Mutating a nanobody against a Cohaesibacter DUF1491 protein

The target was a DUF1491 family protein from Cohaesibacter.

Target sequence: MRLTSDLWVSAYLRRRNSAGKPSVLVRRGAKEAGAIFVRVDRLDGTHDLYEPASQLSYSEDNSRQGDRLFRRCLEAVSTFDIMDRLEKEAKFDSDFWVVETECADAGHDLMLADD

Starting nanobody, numbered sequentially along the chain: AVQLQASGGGFVQPGGSLRLSCAASGFTDTLIAMGWFRQAPGKEREFVSAILWFLGETYYADSVKGRFTISRDNSKNTVYLQMNSLRAEDTATYYCARADPFGLRKFLAGEGDIVWGQGTQVTVSS

Folding the sequences together gives this model.
Amino acid sequence: MRLTSDLWVSAYLRRRNSAGKPSVLVRRGAKEAGAIFVRVDRLDGTHDLYEPASQLSYSEDNSRQGDRLFRRCLEAVSTFDIMDRLEKEAKFDSDFWVVETECADAGHDLMLADD
Amino acid sequence: AVQLQASGGGFVQPGGSLRLSCAASGFTDTLIAMGWFRQAPGKEREFVSAILWFLGETYYADSVKGRFTISRDNSKNTVYLQMNSLRAEDTATYYCARADPFGLRKFLAGEGDIVWGQGTQVTVSS
Repeated sequence: MRLTSDLWVSAYLRRRNSAGKPSVLVRRGAKEAGAIFVRVDRLDGTHDLYEPASQLSYSEDNSRQGDRLFRRCLEAVSTFDIMDRLEKEAKFDSDFWVVETECADAGHDLMLADD
Repeated sequence: AVQLQASGGGFVQPGGSLRLSCAASGFTDTLIAMGWFRQAPGKEREFVSAILWFLGETYYADSVKGRFTISRDNSKNTVYLQMNSLRAEDTATYYCARADPFGLRKFLAGEGDIVWGQGTQVTVSS
């Protein structure tokens, strides 16, 4: 019972904004299964980027009820570095989503892969 | 196809102000970079200012920081460049430009797949 990408993004944005963490849709991707990238504004001029965890990162425990797992692929980088990474992604898969949220601490509300 | 229409150039005395406008049509996604470049006679085109549309982040060449302000109006699909404290060295043809923001470094360097608007002349002279 995994949410479609558009519903997951909508629910995430609603939850973050309701918690007072300004969050926006930066790029719309494929409705059903577009990969979801999350850019976290650290509020110090740097950003983190989270990408979907690989299927190899899922275990039977993590696979329960369609959890979406993420991994941080960039930490405390500039917008230039984020856009460079997304440019590479666009050459292989142009149907991804990009969401931005603010988080000065570790409260980004993403489920992370163990490794 | 995206088309860019720039306007607002003219003649102005040193210390004066002008506001350039660039209307865009044909947007196909929500994440774009837009900006301004300029070219004086006999010189290479140089970066002036840019804005990431939905993020609102702005970038300026050092030579214009504090004097020029880039802004946008989503309801009109228009980018503005407010140019204050103009100097003779600001005399140039100003070009509006648009690019995919994922190539931001290339865009600010005037490289990559850029859509250029028509130039508008700014002349700062006594």

All structures and binding outcomes here were predicted computationally, and none were measured.

The first round tried Glu57→Ser in the binder's CDR2, where the glutamate formed a salt bridge with target Arg39 and both touched and hydrogen-bonded to Thr79. If I had to sum up the prediction in a word, it'd be worse, and by a lot. The variant could not be placed reliably on the target, probably because serine is too short and lacks the charge to pair with arginine. The starting design remained the reference, meaning the best so far and the base for the next mutation.

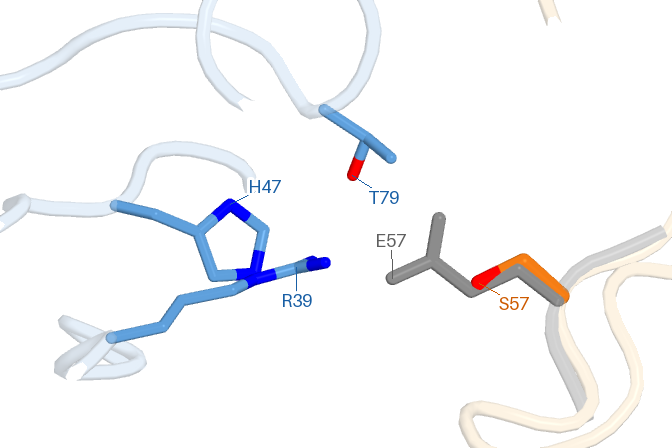
Glu57→Ser laid onto the reference pose, with the old side chain gray, the new one orange, and target Arg39, His47 and Thr79 blue. These views use one predicted model apiece and draw its polar contacts as dashes; the text follows the consensus of the predictions, so the two can differ.

Next came Leu104→Tyr in CDR3, replacing a leucine that rested against target Phe80 and Met83. Predicted binding worsened sharply, and leucine stayed. No dependable pose emerged, but I suspect this greasy spot could not accommodate a bulky ring with a polar tip.

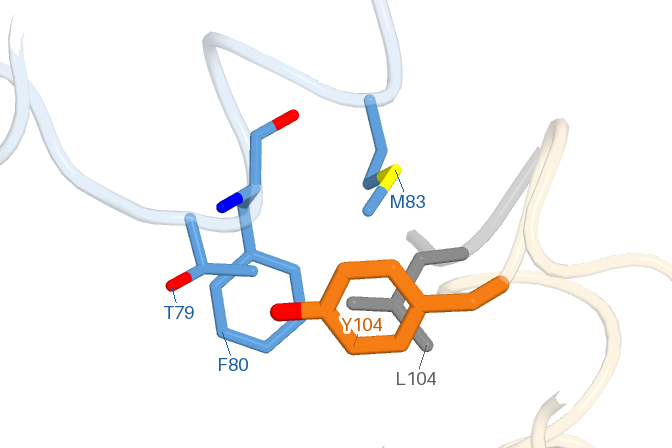
Leu104→Tyr beside target Thr79, Phe80 and Met83.

Arg105→Tyr changed the neighboring CDR3 residue, which lay against target Phe80 and made salt bridges to Asp81 and Asp84. Introducing it greatly decreased the predicted affinity, so it was dropped. The binding geometry became uncertain. Tyrosine could in principle pack against a phenylalanine, but it offers the aspartates no positive charge, which was the likely problem.

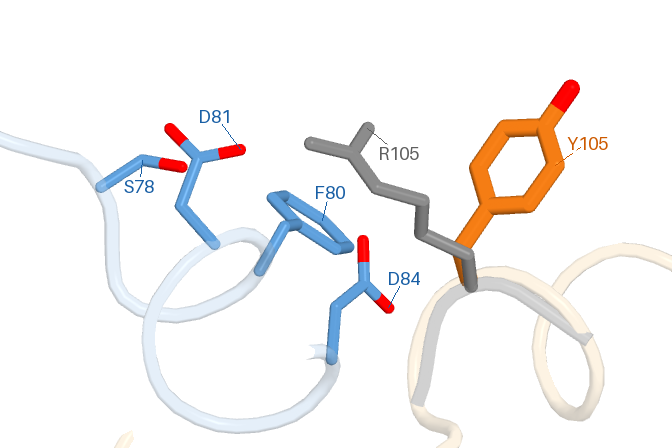
Arg105→Tyr overlaid on the reference pose, near target Phe80, Asp81 and Asp84.

Phe102→Leu replaced a CDR3 ring that contacted target Arg27, Met83, Leu86, Glu87, Ala90 and Phe96. In a word, the prediction was better, and this variant became the reference. Leucine touched only Leu86 and Glu87, so the contacts alone did not explain the gain. Perhaps the smaller side chain settled more comfortably against the target's helix.

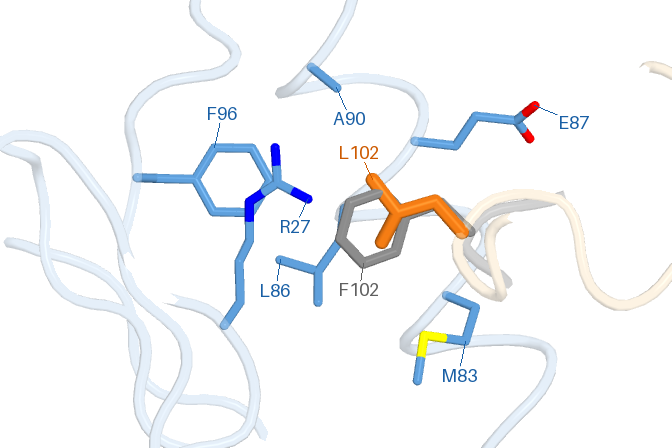
Phe102→Leu among target Arg27, Met83, Leu86, Glu87, Ala90 and Phe96.

Leu104→Thr returned to the binder leucine that sat on target Phe80 and Met83. Modelled binding fell steeply, and the reference stood. There was no trustworthy pose to inspect. Threonine is smaller than leucine and tyrosine larger, but both carry a hydroxyl, suggesting a need for a nonpolar side chain of about leucine's size.

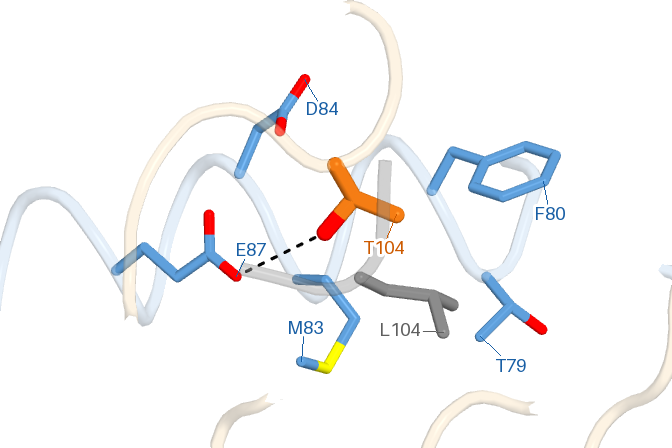
Leu104→Thr with target Thr79, Phe80, Met83, Asp84 and Glu87.

In CDR1, Leu31→Val shortened a side chain that leaned on Val26 and Arg27 in a target strand. Introducing it left the predicted affinity about unchanged, so the reference kept leucine. Valine reached the same residues, which probably explains why losing a carbon mattered so little.

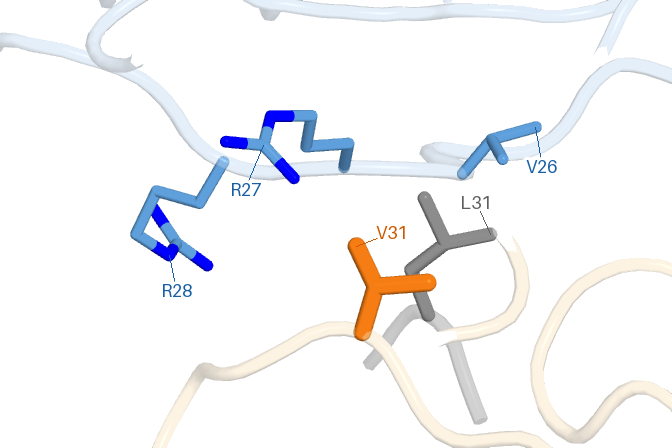
Leu31→Val next to target Val26, Arg27 and Arg28.

Leu31→Phe put a ring in place of that same leucine, beside target Val26 and Arg27. My one-word summary of this prediction would be better, and the mutation was carried forward. Phenylalanine kept both partners and also reached target Met83, while binder Leu102 picked up target Phe96. The larger hydrophobic surface seemed to help by spanning from the strand to the helix.

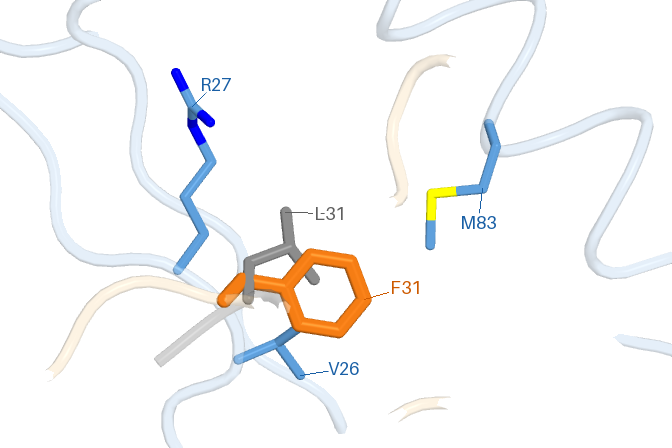
Leu31→Phe with target Val26, Arg27 and Met83.

The next round tested Leu102→Tyr, where the binder's leucine now touched target Leu86, Glu87 and Phe96. Predicted binding worsened, and leucine was retained. Yet tyrosine kept those contacts, added Ala90 and hydrogen-bonded to Arg27. As with phenylalanine here, touching more of the target did not mean a better design, possibly because a ring was an awkward fit.

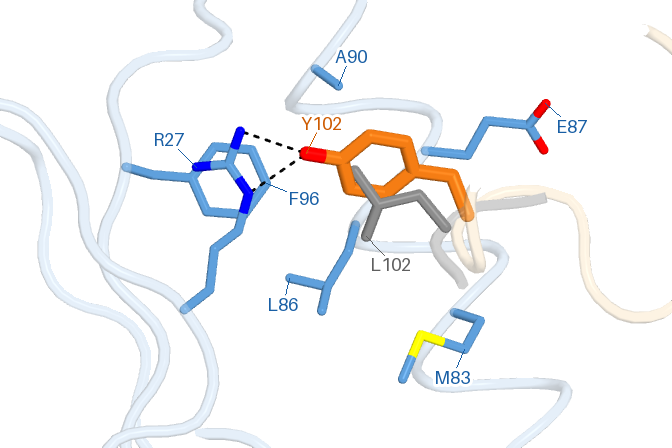
Leu102→Tyr amid target Arg27, Leu86, Glu87, Ala90 and Phe96.

Leu102→His offered a smaller, polar ring in place of the leucine against target Leu86, Glu87 and Phe96. Introducing it cut the computed affinity severely, and it was set aside. Histidine contacted Glu87 and Ala90 but neither Leu86 nor Phe96. Giving up those hydrophobic partners plausibly made it costlier than tyrosine.

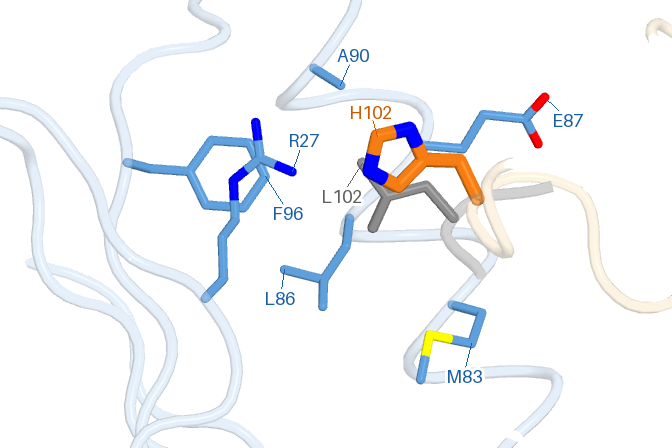
Leu102→His near target Leu86, Glu87, Ala90 and Phe96.

Farther along CDR3, Lys106→Thr replaced a lysine that formed a salt bridge with target Glu87. Summed up briefly, the prediction was much worse, so lysine stayed. The variant had no convincing bound arrangement. A short, neutral side chain presumably gave up useful attraction to this acidic helix.

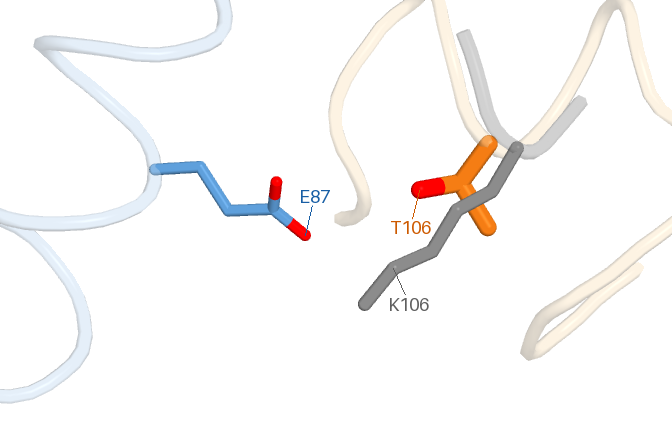
Lys106→Thr superimposed on the reference pose, with target Glu87.

Arg105→Trp revisited the binder arginine, which paired with target Asp81 and Asp84 while pressing against Phe80 and Asp84. Binding was predicted to deteriorate badly, leaving the reference unchanged. As with tyrosine, the pose was unresolved. Together, these rounds suggested that aromatic bulk could not substitute for the salt bridges.

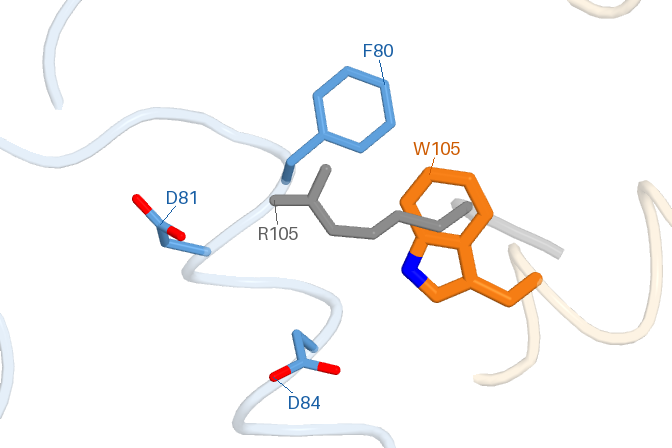
Arg105→Trp beside target Phe80, Asp81 and Asp84.

Pro101→Gly altered a CDR3 residue that only grazed target Met83. Introducing it greatly lowered the expected affinity, and proline was kept. Glycine made no consistent contact, and binder Phe31 lost its hold on target Val26, Arg27 and Met83. Proline restricts the backbone whereas glycine frees it, so my reading is that proline maintained a loop shape on which nearby contacts depended.

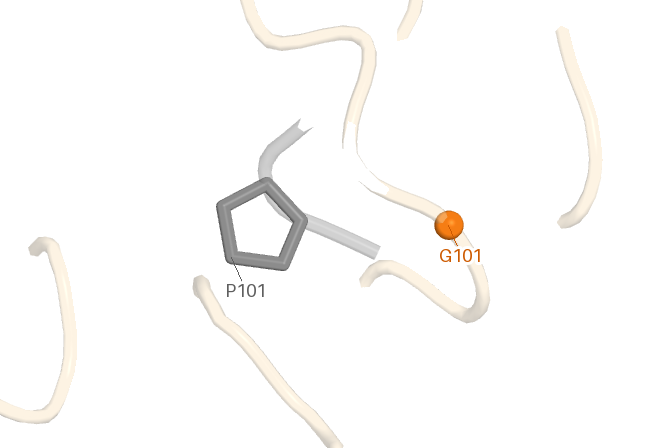
Pro101→Gly with the old binder laid onto the new pose and no target residue close enough to draw.

Leu102→Glu put a negative charge where the binder's leucine met target Leu86, Glu87 and Phe96. The word for this prediction was worse, and leucine again survived. Glutamate formed a salt bridge with Arg27 and still touched Leu86 and Glu87, but lost Phe96, while binder Pro101 settled against target Met83. The new ion pair probably did not repay the cost of placing a carboxylate near hydrophobic residues and Glu87.

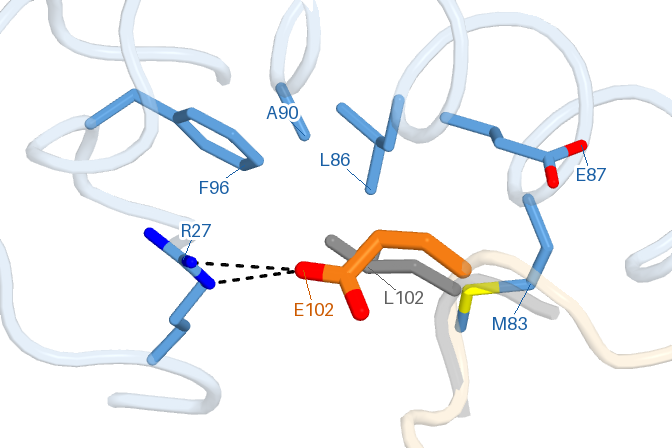
Leu102→Glu among target Arg27, Leu86, Glu87 and Phe96.

Gly103→His added a side chain at a CDR3 position that had merely brushed target Glu87. Predicted binding improved, making this the new reference. Histidine lay against Glu87 and hydrogen-bonded to it, and binder Pro101 gained firmer contact with target Met83. The likely benefit was a polar partner for the glutamate where glycine had offered almost nothing.

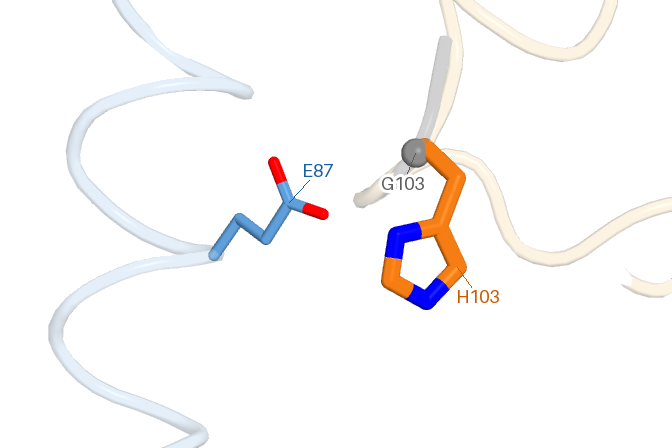
Gly103→His next to target Glu87.

In CDR2, Leu55→Asn replaced a leucine that touched target Val26 in the current reference. Introducing it increased the predicted affinity, and it was adopted. Asparagine contacted target Glu100 and hydrogen-bonded to it, while binder Arg105 lost its packing against target Asp84 but kept the salt bridge. Asparagine is close to leucine in size, and its ability to donate hydrogen bonds probably suited the nearby carboxylate better.

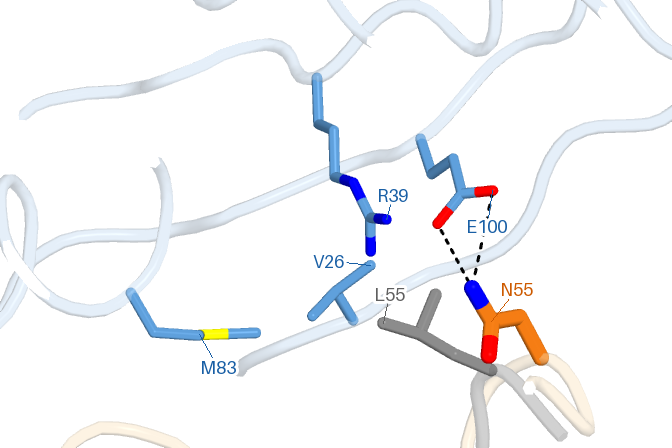
Leu55→Asn with target Val26, Arg39, Met83 and Glu100.

Phe31→Leu restored the starting CDR1 residue in place of the ring spanning target Val26, Arg27 and Met83. In short, the prediction was far worse, and phenylalanine stayed. Leucine held only Val26, and binder Pro101 slipped off target Met83, although binder Lys106 regained a salt bridge to target Glu87 that had lapsed. This supported the idea that the ring's reach mattered.

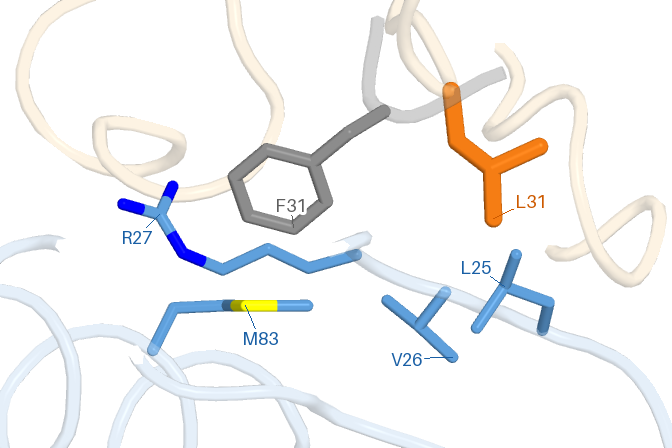
Phe31→Leu near target Leu25, Val26, Arg27 and Met83.

His103→Arg exchanged the binder histidine that touched and hydrogen-bonded to target Glu87. Modelled binding weakened drastically, so histidine was kept. No reliable pose was available to explain why. Arginine looks attractive beside a glutamate, but it may have been too long for this space.

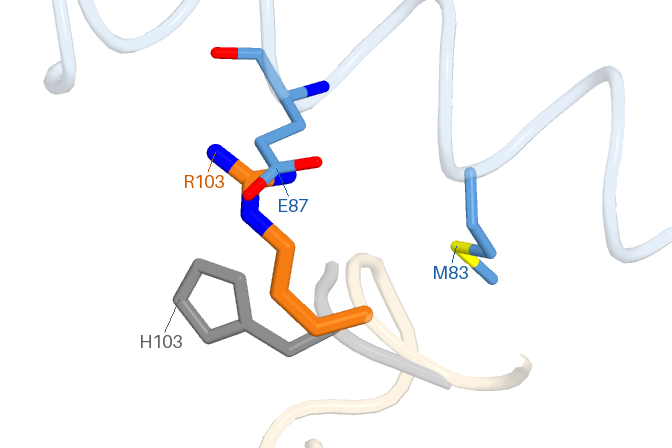
His103→Arg laid onto the reference pose, with target Met83 and Glu87.

The best design overall combined Leu31→Phe, Leu55→Asn, Phe102→Leu and Gly103→His. It was predicted to bind far better than the start, with a confidently modelled interface.

Its sequence: AVQLQASGGGFVQPGGSLRLSCAASGFTDTFIAMGWFRQAPGKEREFVSAILWFNGETYYADSVKGRFTISRDNSKNTVYLQMNSLRAEDTATYYCARADPLHLRKFLAGEGDIVWGQGTQVTVSS

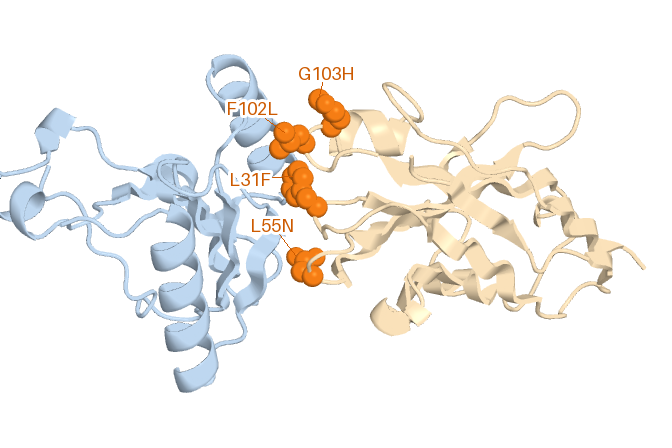
The whole final complex, with the target pale blue, the binder pale orange and the side chains that differ from the start as orange spheres.

Against this target, the predictions favored hydrophobic cover for the helix around Phe80 and Met83 and the nearby strand at Val26. Binder Tyr59, Leu104, Arg105 and Leu108 gathered on target Phe80, while binder Phe31, Phe54 and Pro101 met target Met83, though positions 54, 59 and 108 were never varied. The preferred side chains were an aromatic ring at binder position 31, leucines at 102 and 104, and proline at 101, probably for loop shape.

Around that core, the predictions favored matched polar partners: binder Glu57 for target Arg39 and Thr79, binder Arg105 for target Asp81 and Asp84, binder Asn55 for target Glu100, and binder His103 for target Glu87. Lysine was also preferred to threonine at 106, although its salt bridge was absent from the best design's model.

They argued against removing the binder's charges at 57, 105 or 106, loosening 101 with glycine, putting aromatic or polar residues at 102 or 104, shrinking Phe31, or placing arginine at 103. Position 102 was the clearest warning against judging a mutation by how much of the target it touches, since leucine outranked larger rings that touched more.